Swapping residues in an antibody Fv against a MarR family regulator

The target, a MarR family transcriptional regulator from Sphaerisporangium: MTGPPPLPHAVLRLIEIQVAMLERRYPGWEITRLMTREGVPGGWLARRRTAVTHSQRVAGVLRDLVRDDAVDLVVALEVQGEIERAMGCVPRQAGRGDGP

The starting Fv, heavy and light chains: VH: EVQLQQSGAELVKPGASVKLSCTSSGFTDYNYYLQWVKQRPEEGLEWIGRILSYGTSTKYDPKFQGKATITVDTSSNTAYLQLNSLTSEDTALYYCTRDDLLSPNTFGYWGQGTLVTVSA VL: DIQMTQSPASLSASVGETVTITCRASGNVDDYLSWFQQKQGKSPQLLVYSASSLADGVPSRFSGSGSGTQYSLKINSLQPEDFGTYYCQHSSYYPFTFGGGTKLEIK

Folding the sequences together gives this model.
């Protein structure tokens, strides 16, 4: 009747830091660390905080990105930014880039 | 079989606090939110907020900031809704529901509801 | 915050009729729109997700449609078990909000 063992505090803290860093860099996205069936970290989900219009979807804008590791997720997030920039519309409603 | 079992009805006095529980069973995936929904008879359904099943990530409707606190105990697969400073406006049925992150066609698992009655 | 305006608030219909319930969002919800049925004394049950996808076990006489800010639930050939209250809800971004509900009654 029990779920998986609780994650150690250090692991939960690391997850919180990683999520916060990614969301600061990509403020228009909600970042979630995924768990395996065994209840340990495995994979990443990025979900846009706002709806994606039909014209954006045709241009390759995605609402969700799922990747096995953070590097692949960051690459996918950067590609999404380039697609939006190529459309000539810089999305500033949800956030702004991080400075120095 | 997936089930969400909620704690029993509560009769409480104004100004008190109450803590409701929702225990999940039959799930084989941990990538979901546990959500809480309020239903007053003439007000329909109101989304309160949600918590990530394994962690501390929460979101609330601003109307419930300070009123509601959502927590989870992962070892027992139990989510909690604490309601503070109760008034007659808090008298309602409270539902827990599950929102799977990766499998949208499995949405719609709801608990049976817990009636909270706030009475002097 | 996105507000959901659901109409009509109540509706009387006979078995065998076709009815349509509508939901208007105050902003684009991009098909992140669900429909729920709630029978008296029971928990809500998911009927439609992603605007037009039927949940498992839901009869094909139910259909969802719409996009952007305008959505509809259509019930063809009403059956006795279809009477109850229907709610839309968006899940585009927080907070998720419900429509005010539509009570469907037997005429």
């Amino acid at each position: 009747m029990t779920g998986p063992p609780p994650l150690p505090h250090a692991v939960l803290r690391l997850i919180e830091i990683q999520v916060a860093m990614l969301e600061r860099r990509y403020p228009g996205w909600e970042i979630t660390r995924l768990m395996t069936r065994e209840g340990v970290p495995g994979g990443w989900l990025a979900r846009r905080r706002t709806a994606v219009t039909h014209s954006q979807r045709v241009a390759g804008v995605l609402r969700d990105l799922v990747r096995d590791d953070a590097v692949d997720l960051v690459v996918a997030l950067e590609v999404q930014g380039e697609i939006e920039r190529a459309m000539g519309c810089v999305p500033r409603q949800a956030g702004r880039g991080d400075g120095p | 079989e997936v089930q969400l079992q909620q704690s029993g009805a509560e009769l409480v006095k104004p100004g008190a606090s109450v803590k409701l529980s929702c225990t999940s069973s039959g799930f084989t995936d941990y990538n979901y939110y546990l959500q809480w929904v309020k239903q007053r008879p003439e007000e329909g359904l109101e989304w309160i907020g949600r918590i990530l099943s394994y962690g501390t990530s929460t979101k609330y409707d601003p109307k419930f900031q300070g009123k509601a606190t959502i927590t989870v105990d992962t070892s027992s697969n139990t989510a909690y809704l604490q309601l503070n400073s109760l008034t007659s406006e808090d008298t309602a049925l409270y539902y827990c529901t599950r929102d799977d992150l990766l499998s949208p066609n499995t949405f719609g698992y709801w608990g049976q509801g817990t009636l909270v009655t706030v009475s002097a | 915050d996105i507000q959901m305006t659901q109409s009509p608030a109540s509706l009387s219909a006979s078995v065998g009729e076709t009815v349509t319930i509508t939901c208007r969002a105050s902003g684009n919800v991009d098909d992140y729109l669900s429909w729920f049925q709630q029978k008296q004394g029971k928990s809500p049950q998911l009927l439609v997700y992603s605007a037009s996808s039927l949940a498992d076990g839901v009869p094909s006489r139910f259909s969802g449609s719409g996009s952007g800010t305008q959505y509809s639930l259509k019930i063809n050939s009403l059956q006795p078990e279809d009477f109850g209250t229907y709610y839309c809800q968006h899940s585009s971004y927080y907070p998720f909000t419900f429509g005010g509900g539509t009570k469907l009654e037997i005429k």

The site spanned the target's N-terminal loop, strands carrying E30 to M35 and R47, and a flank around R57 and R63. Heavy-chain loops met the first two regions, and light-chain loops the flank. Numbering runs sequentially along each chain. Every structure and binding effect here was computed, not measured. Each trial was compared with the parent, the best design up to that point.

Trial 1. Heavy-chain Y33F+Y54V changed two tyrosines. Y33 grazed target E30 and T32, while Y54 packed against target L7 and M35 and hydrogen-bonded to the R33 backbone. In the computational screen, the pair was predicted to weaken binding greatly. No reliable pose emerged. Valine probably lacked the reach of Y54, though either swap could have contributed.

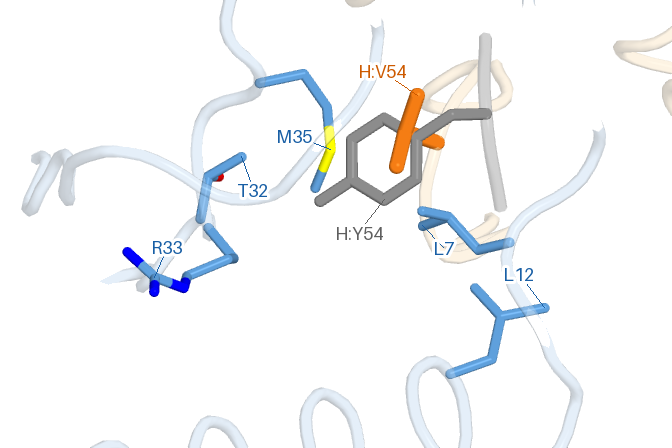
Heavy-chain Y54V, overlaid on the parent's pose near target L7, R33 and M35, with the old side chain gray, the new one orange and target residues blue. The close-ups each come from a single predicted structure, whose polar contacts are dashed; the text follows the consensus of the predictions, so the two can differ.

Trial 2. Heavy-chain Y54A came with light-chain Y93R+Y94H, whose tyrosines only brushed target R49 and E30, respectively. Introduced into the parent, they produced a large predicted loss in binding. The complex could not be modelled confidently. Alanine removed the ring and hydroxyl of Y54, and the new arginine may have repelled target R49.

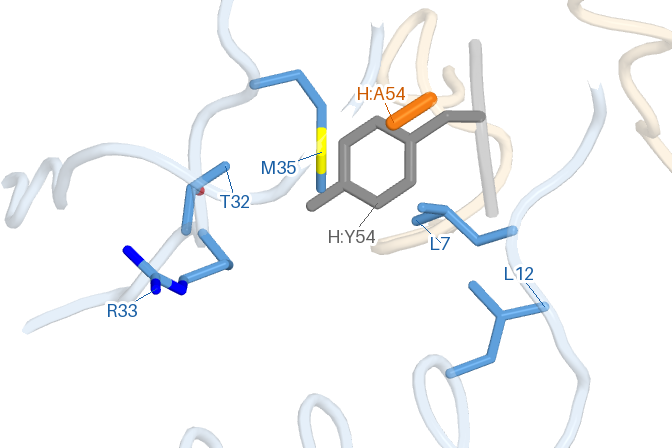
Heavy-chain Y54A near target L7, R33 and M35.

Trial 3. Heavy-chain Y30L+L52Y+L102K replaced residues that lay against target P4, R37 and G39 (Y30), rested on T32 (L52), and skimmed L34 and V66 (L102). The variant was predicted to bind much worse, with no dependable pose. A lost ring, crowding at T32 and a charge beside hydrophobic residues were all plausible causes.

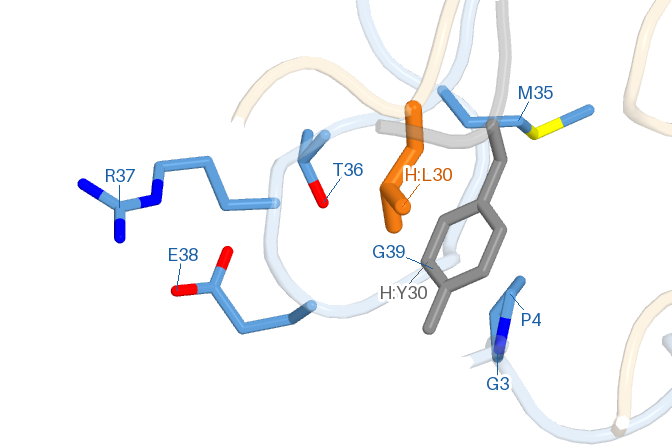
Heavy-chain Y30L near target P4, R37 and G39.

Trial 4. Heavy-chain N105P+T106Y altered residues without steady target contacts, and light-chain Y93S one that grazed target R49. Together they were predicted to strengthen binding, and this became the parent. The new residues added no contacts, but light-chain D31 gained a salt bridge to target R57 as D30 left A51. The effect may have been indirect, through loop shape.

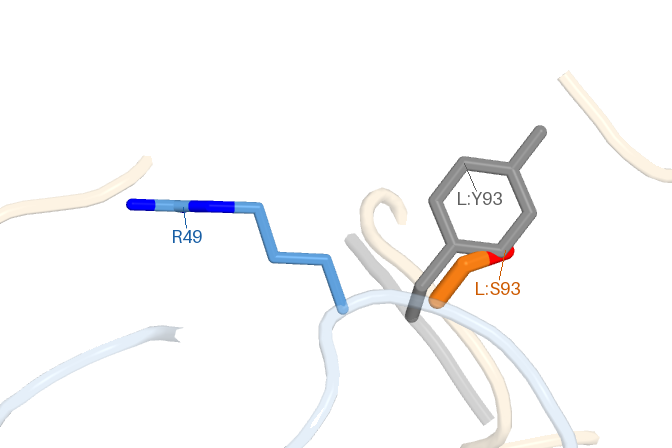
Light-chain Y93S beside target R49.

Trial 5. Heavy-chain Y54R+L101R put arginines at two positions. Y54 now also touched target L12, while L101 packed on target L45 and hydrogen-bonded to R47 through its backbone. The swaps produced a large loss in predicted binding, and the pose shifted. R54 reached target P4, M35 and G39 but lost L7, L12 and R33, and R101 held no steady contact. Positive charge probably suited neither hydrophobic spot on this arginine-rich surface.

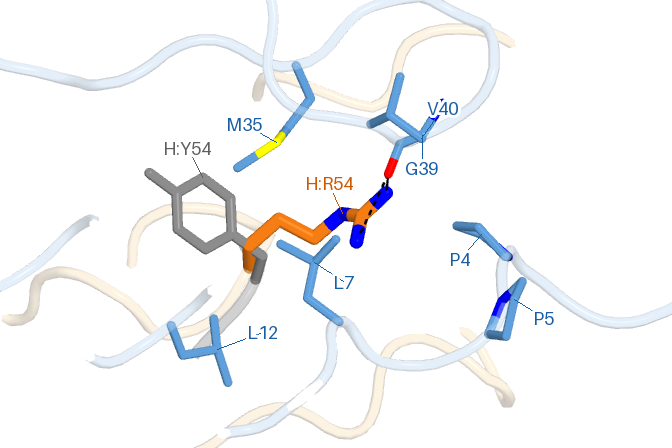
Heavy-chain Y54R among target P4, L7, L12, M35 and G39.

Trial 6. Heavy-chain L101I came with light-chain L33F+S91D. L101 met target L45 and R47, L33 had no steady contact, and S91 brushed target R63. The variant was predicted to bind about as well, so the parent stayed. I101 kept the backbone bond but lost L45, and D91 formed no salt bridge. New heavy-chain contacts with target G3 and P5 perhaps offset losses, including light-chain D31's bridge to R57.

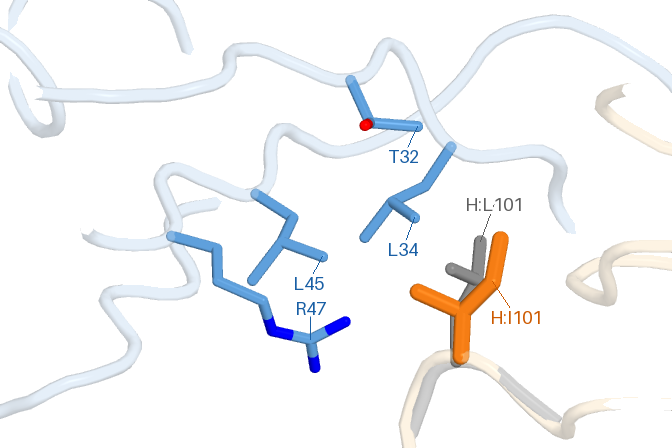
Heavy-chain L101I near target T32, L34, L45 and R47.

Trial 7. Heavy-chain K59E+L101Q joined light-chain D30W. K59 sat near the like-charged target R49, L101 lay on L45, and D30 formed a salt bridge with R57 in this parent. The set was predicted to weaken binding sharply, leaving no trustworthy pose. Removing a salt bridge and making position 101 polar may have outweighed any relief of repulsion.

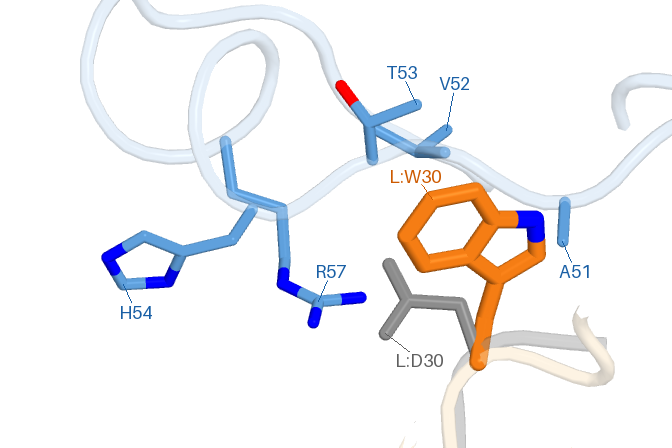
Light-chain D30W near target A51, T53 and R57.

Trial 8. Heavy-chain N31S+L52Y+Y54V changed three residues along one target strand. N31 packed on target L34 and hydrogen-bonded to the M35 backbone, L52 touched T32, and Y54 bonded to R33. Predicted binding fell steeply, without a confident pose. The shorter side chains probably gave up both bonds to the target's backbone.

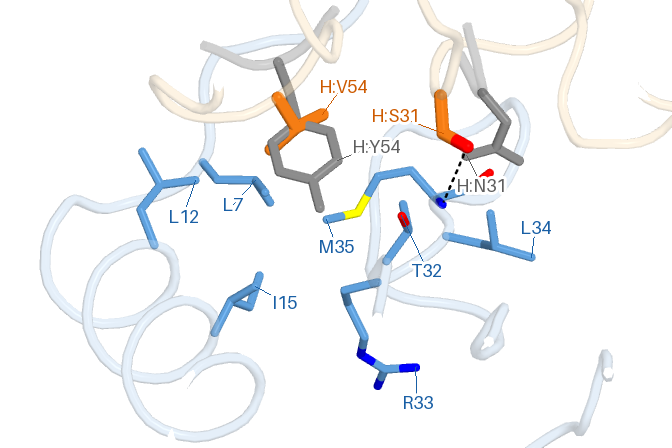
Heavy-chain Y54V+N31S near target L7, R33, L34 and M35.

Trial 9. Heavy-chain R50Y+Y106I accompanied light-chain S92G. R50 formed a salt bridge with target E30, Y106 had no steady contact, and the S92 backbone bonded to target R63. The variant was predicted to bind worse. G92 kept its bond, while Y50 offered E30 only a neutral hydrogen bond, a likely cost. Elsewhere, heavy-chain Y30 lost target R37, and L101 gained T32 and L34.

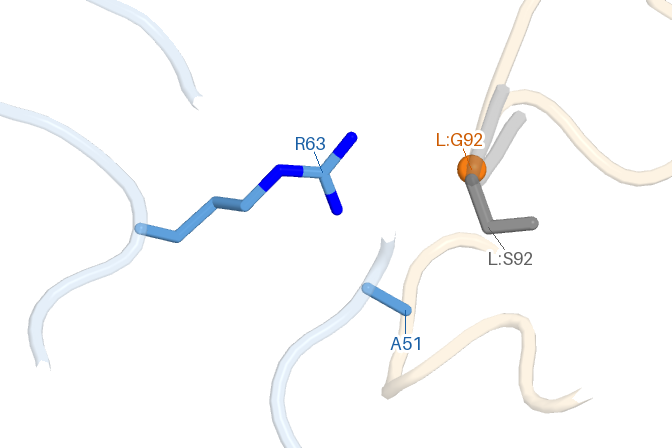
Light-chain S92G near target A51 and R63.

Trial 10. Heavy-chain Y30T+L101I+L102A replaced Y30, spread across target G3, P4, M35, R37 and G39, and the leucines on target L45 and L34. These swaps were predicted to weaken binding greatly, and no reliable pose remained. Since L101I had been tolerated in trial 6, the two shortened side chains were the likelier causes.

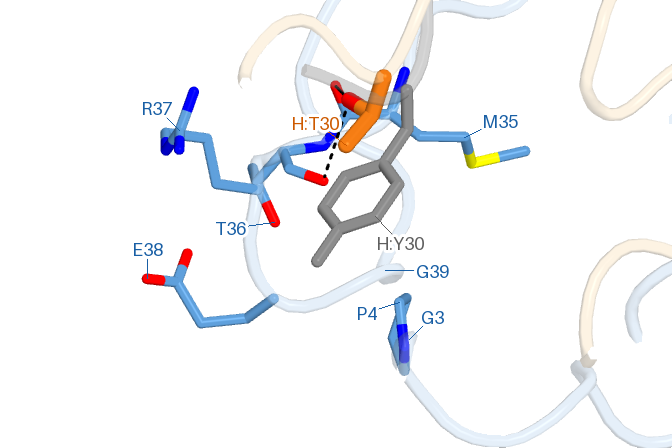
Heavy-chain Y30T near target G3, P4, M35, R37 and G39.

Trial 11. Heavy-chain L52I+S57D came with light-chain L33F. Only L52 had a steady contact, with target T32. Introduced into the parent, they produced a predicted gain in binding and were carried forward. I52 stayed on T32. Heavy-chain Y33 gained a hydrogen bond to target R47, T74 gained one to the P4 backbone, and Y54 packed on R33. These may have helped, but D57 sat near the like-charged target E30 and light-chain D31 lost R57, so the explanation was incomplete.

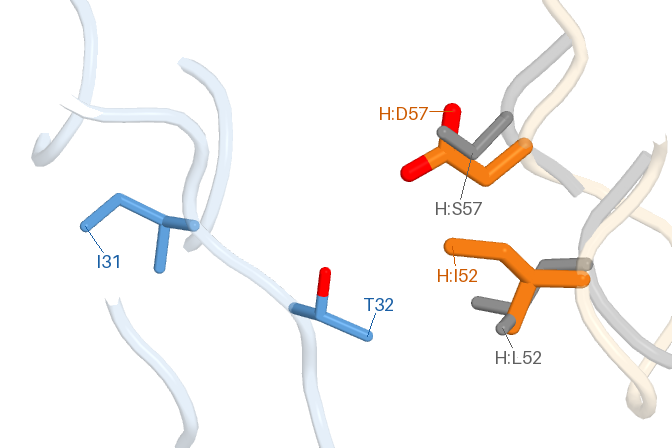
Heavy-chain L52I+S57D near target I31 and T32.

Trial 12. Heavy-chain Y30I+S103D joined light-chain V29I. Y30 covered target P4, R37 and G39, while S103 grazed R47 and V29 grazed A51. The variant was predicted to bind far worse. I30 touched target M35, T36 and R37 but lost P4 and G39, and I29 had no steady contact. D103 bridged to target R63 but also approached the acidic D64. Lost coverage and repulsion probably outweighed the new salt bridge.

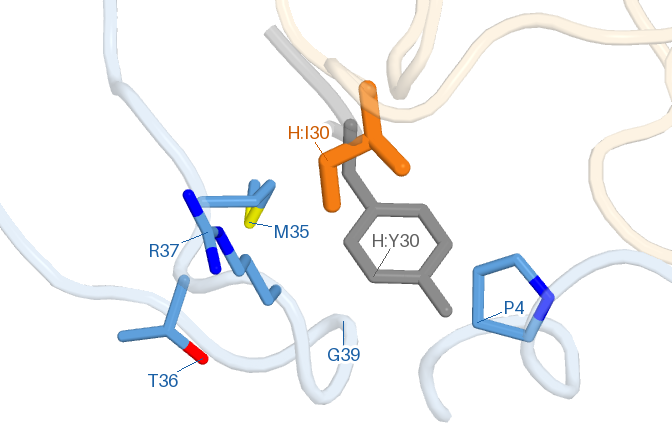
Heavy-chain Y30I among target P4, M35, T36, R37 and G39.

Trial 13. Heavy-chain Y30R+Y54F+S103T revisited Y30 on the target's P4 and R37 loops, Y54 on L7, R33 and M35, and S103 near R47. The set was predicted to weaken binding severely. R30 made extensive contacts, including a bond to the target R37 backbone, but brought like charges together. F54 lost L7 and the R33 hydrogen bond, and T103 had no steady contact. The missing hydroxyl at position 54 may have mattered, though it was not tested alone.

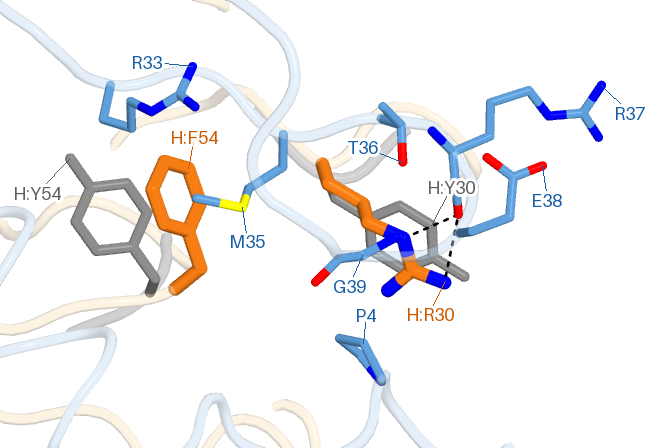
Heavy-chain Y30R+Y54F near target P4, R33, M35 and R37.

Trial 14. Heavy-chain N31S+L101Y came with light-chain Y32S. N31 held target L34 and M35, L101 now met T32 and R47, and Y32 lay against R63. The swaps produced a large predicted loss in binding, with no credible pose. Both serines probably surrendered contacts, and tyrosine may have crowded position 101.

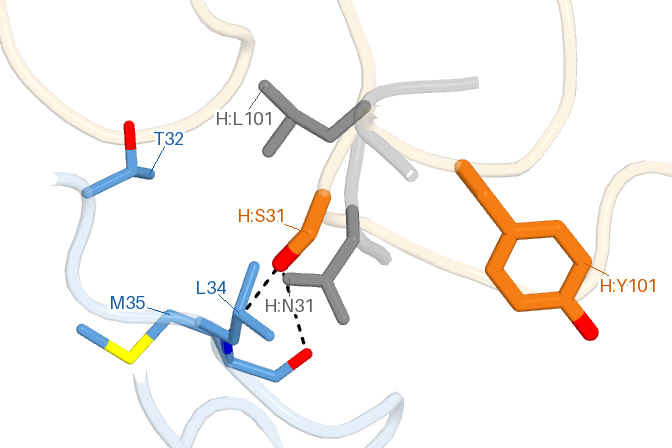
Heavy-chain L101Y+N31S near target T32, L34 and M35.

Trial 15. Heavy-chain L101I and light-chain Y32W changed the residues on target T32 and R47, and on R63, respectively. The variant was predicted to bind better and became the parent. I101 kept both contacts, and W32 packed against R47 as well as R63, although heavy-chain Y33 lost its R47 bond and I52 left T32. Tryptophan's broad ring suits arginine side chains, a plausible source of the gain, but neither swap was isolated.

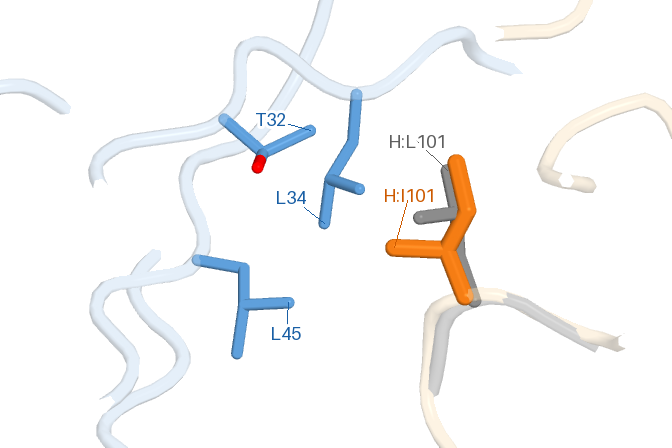
Heavy-chain L101I near target T32, L34 and L45.

Trial 16. Heavy-chain N31V+R50L accompanied light-chain S93P. N31 bonded to the target M35 backbone, R50 paired with E30, and S93 brushed R49. The set was predicted to weaken binding greatly, and no pose was convincing. Nonpolar side chains could make neither the hydrogen bond nor the salt bridge, and proline may have distorted the light-chain loop.

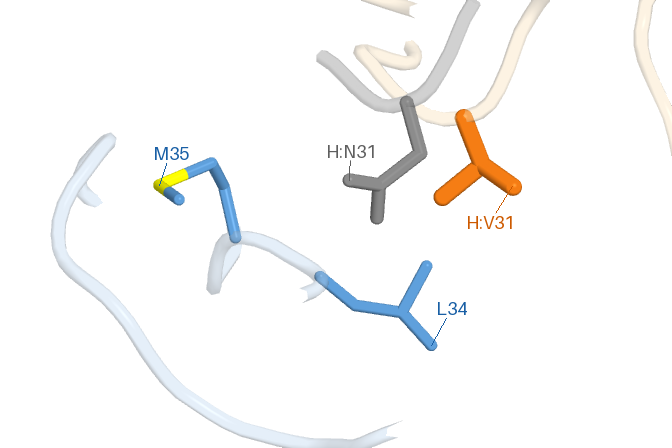
Heavy-chain N31V, overlaid on the parent's pose near target L34 and M35.

The best design came from trial 15 and was predicted to bind far better than the start, with a confidently modelled interface. It carried heavy-chain L52I+S57D+L101I+N105P+T106Y and light-chain Y32W+L33F+Y93S.

Its sequence: VH: EVQLQQSGAELVKPGASVKLSCTSSGFTDYNYYLQWVKQRPEEGLEWIGRIISYGTDTKYDPKFQGKATITVDTSSNTAYLQLNSLTSEDTALYYCTRDDILSPPYFGYWGQGTLVTVSA VL: DIQMTQSPASLSASVGETVTITCRASGNVDDWFSWFQQKQGKSPQLLVYSASSLADGVPSRFSGSGSGTQYSLKINSLQPEDFGTYYCQHSSSYPFTFGGGTKLEIK

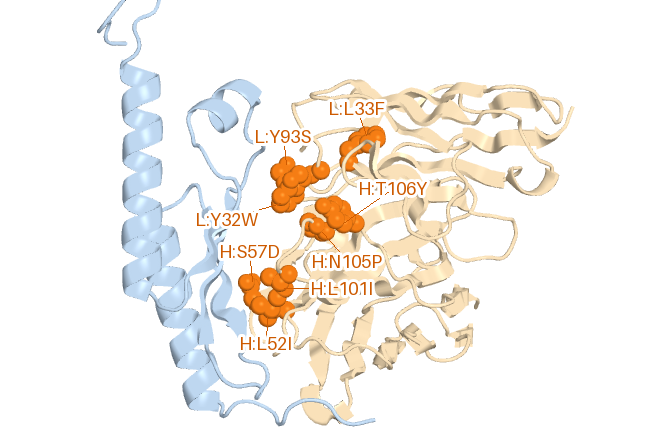
The final complex, with the target pale blue, the binder pale orange and side chains that differ from the start as orange spheres.

The predictions favored keeping heavy-chain Y30 across target P4, M35 and R37, and two side chains that hydrogen-bond to the target's backbone: heavy-chain N31 at M35 and Y54 at R33, the latter also covering L7 and I15. They favored heavy-chain R50 opposite target E30, and medium-sized aliphatic residues at heavy-chain 52, 101 and 102, around target T32 and L34. On the light chain, they favored a broad aromatic at 32 against target R47 and R63, and an acid at 30 near R57.

The swaps to avoid were those that replaced heavy-chain Y30, N31, R50 or Y54, put tyrosine at heavy-chain 52 or 101, or introduced charge at 101 or 102. Because swaps always came in groups, these preferences remained inferences rather than single-residue effects.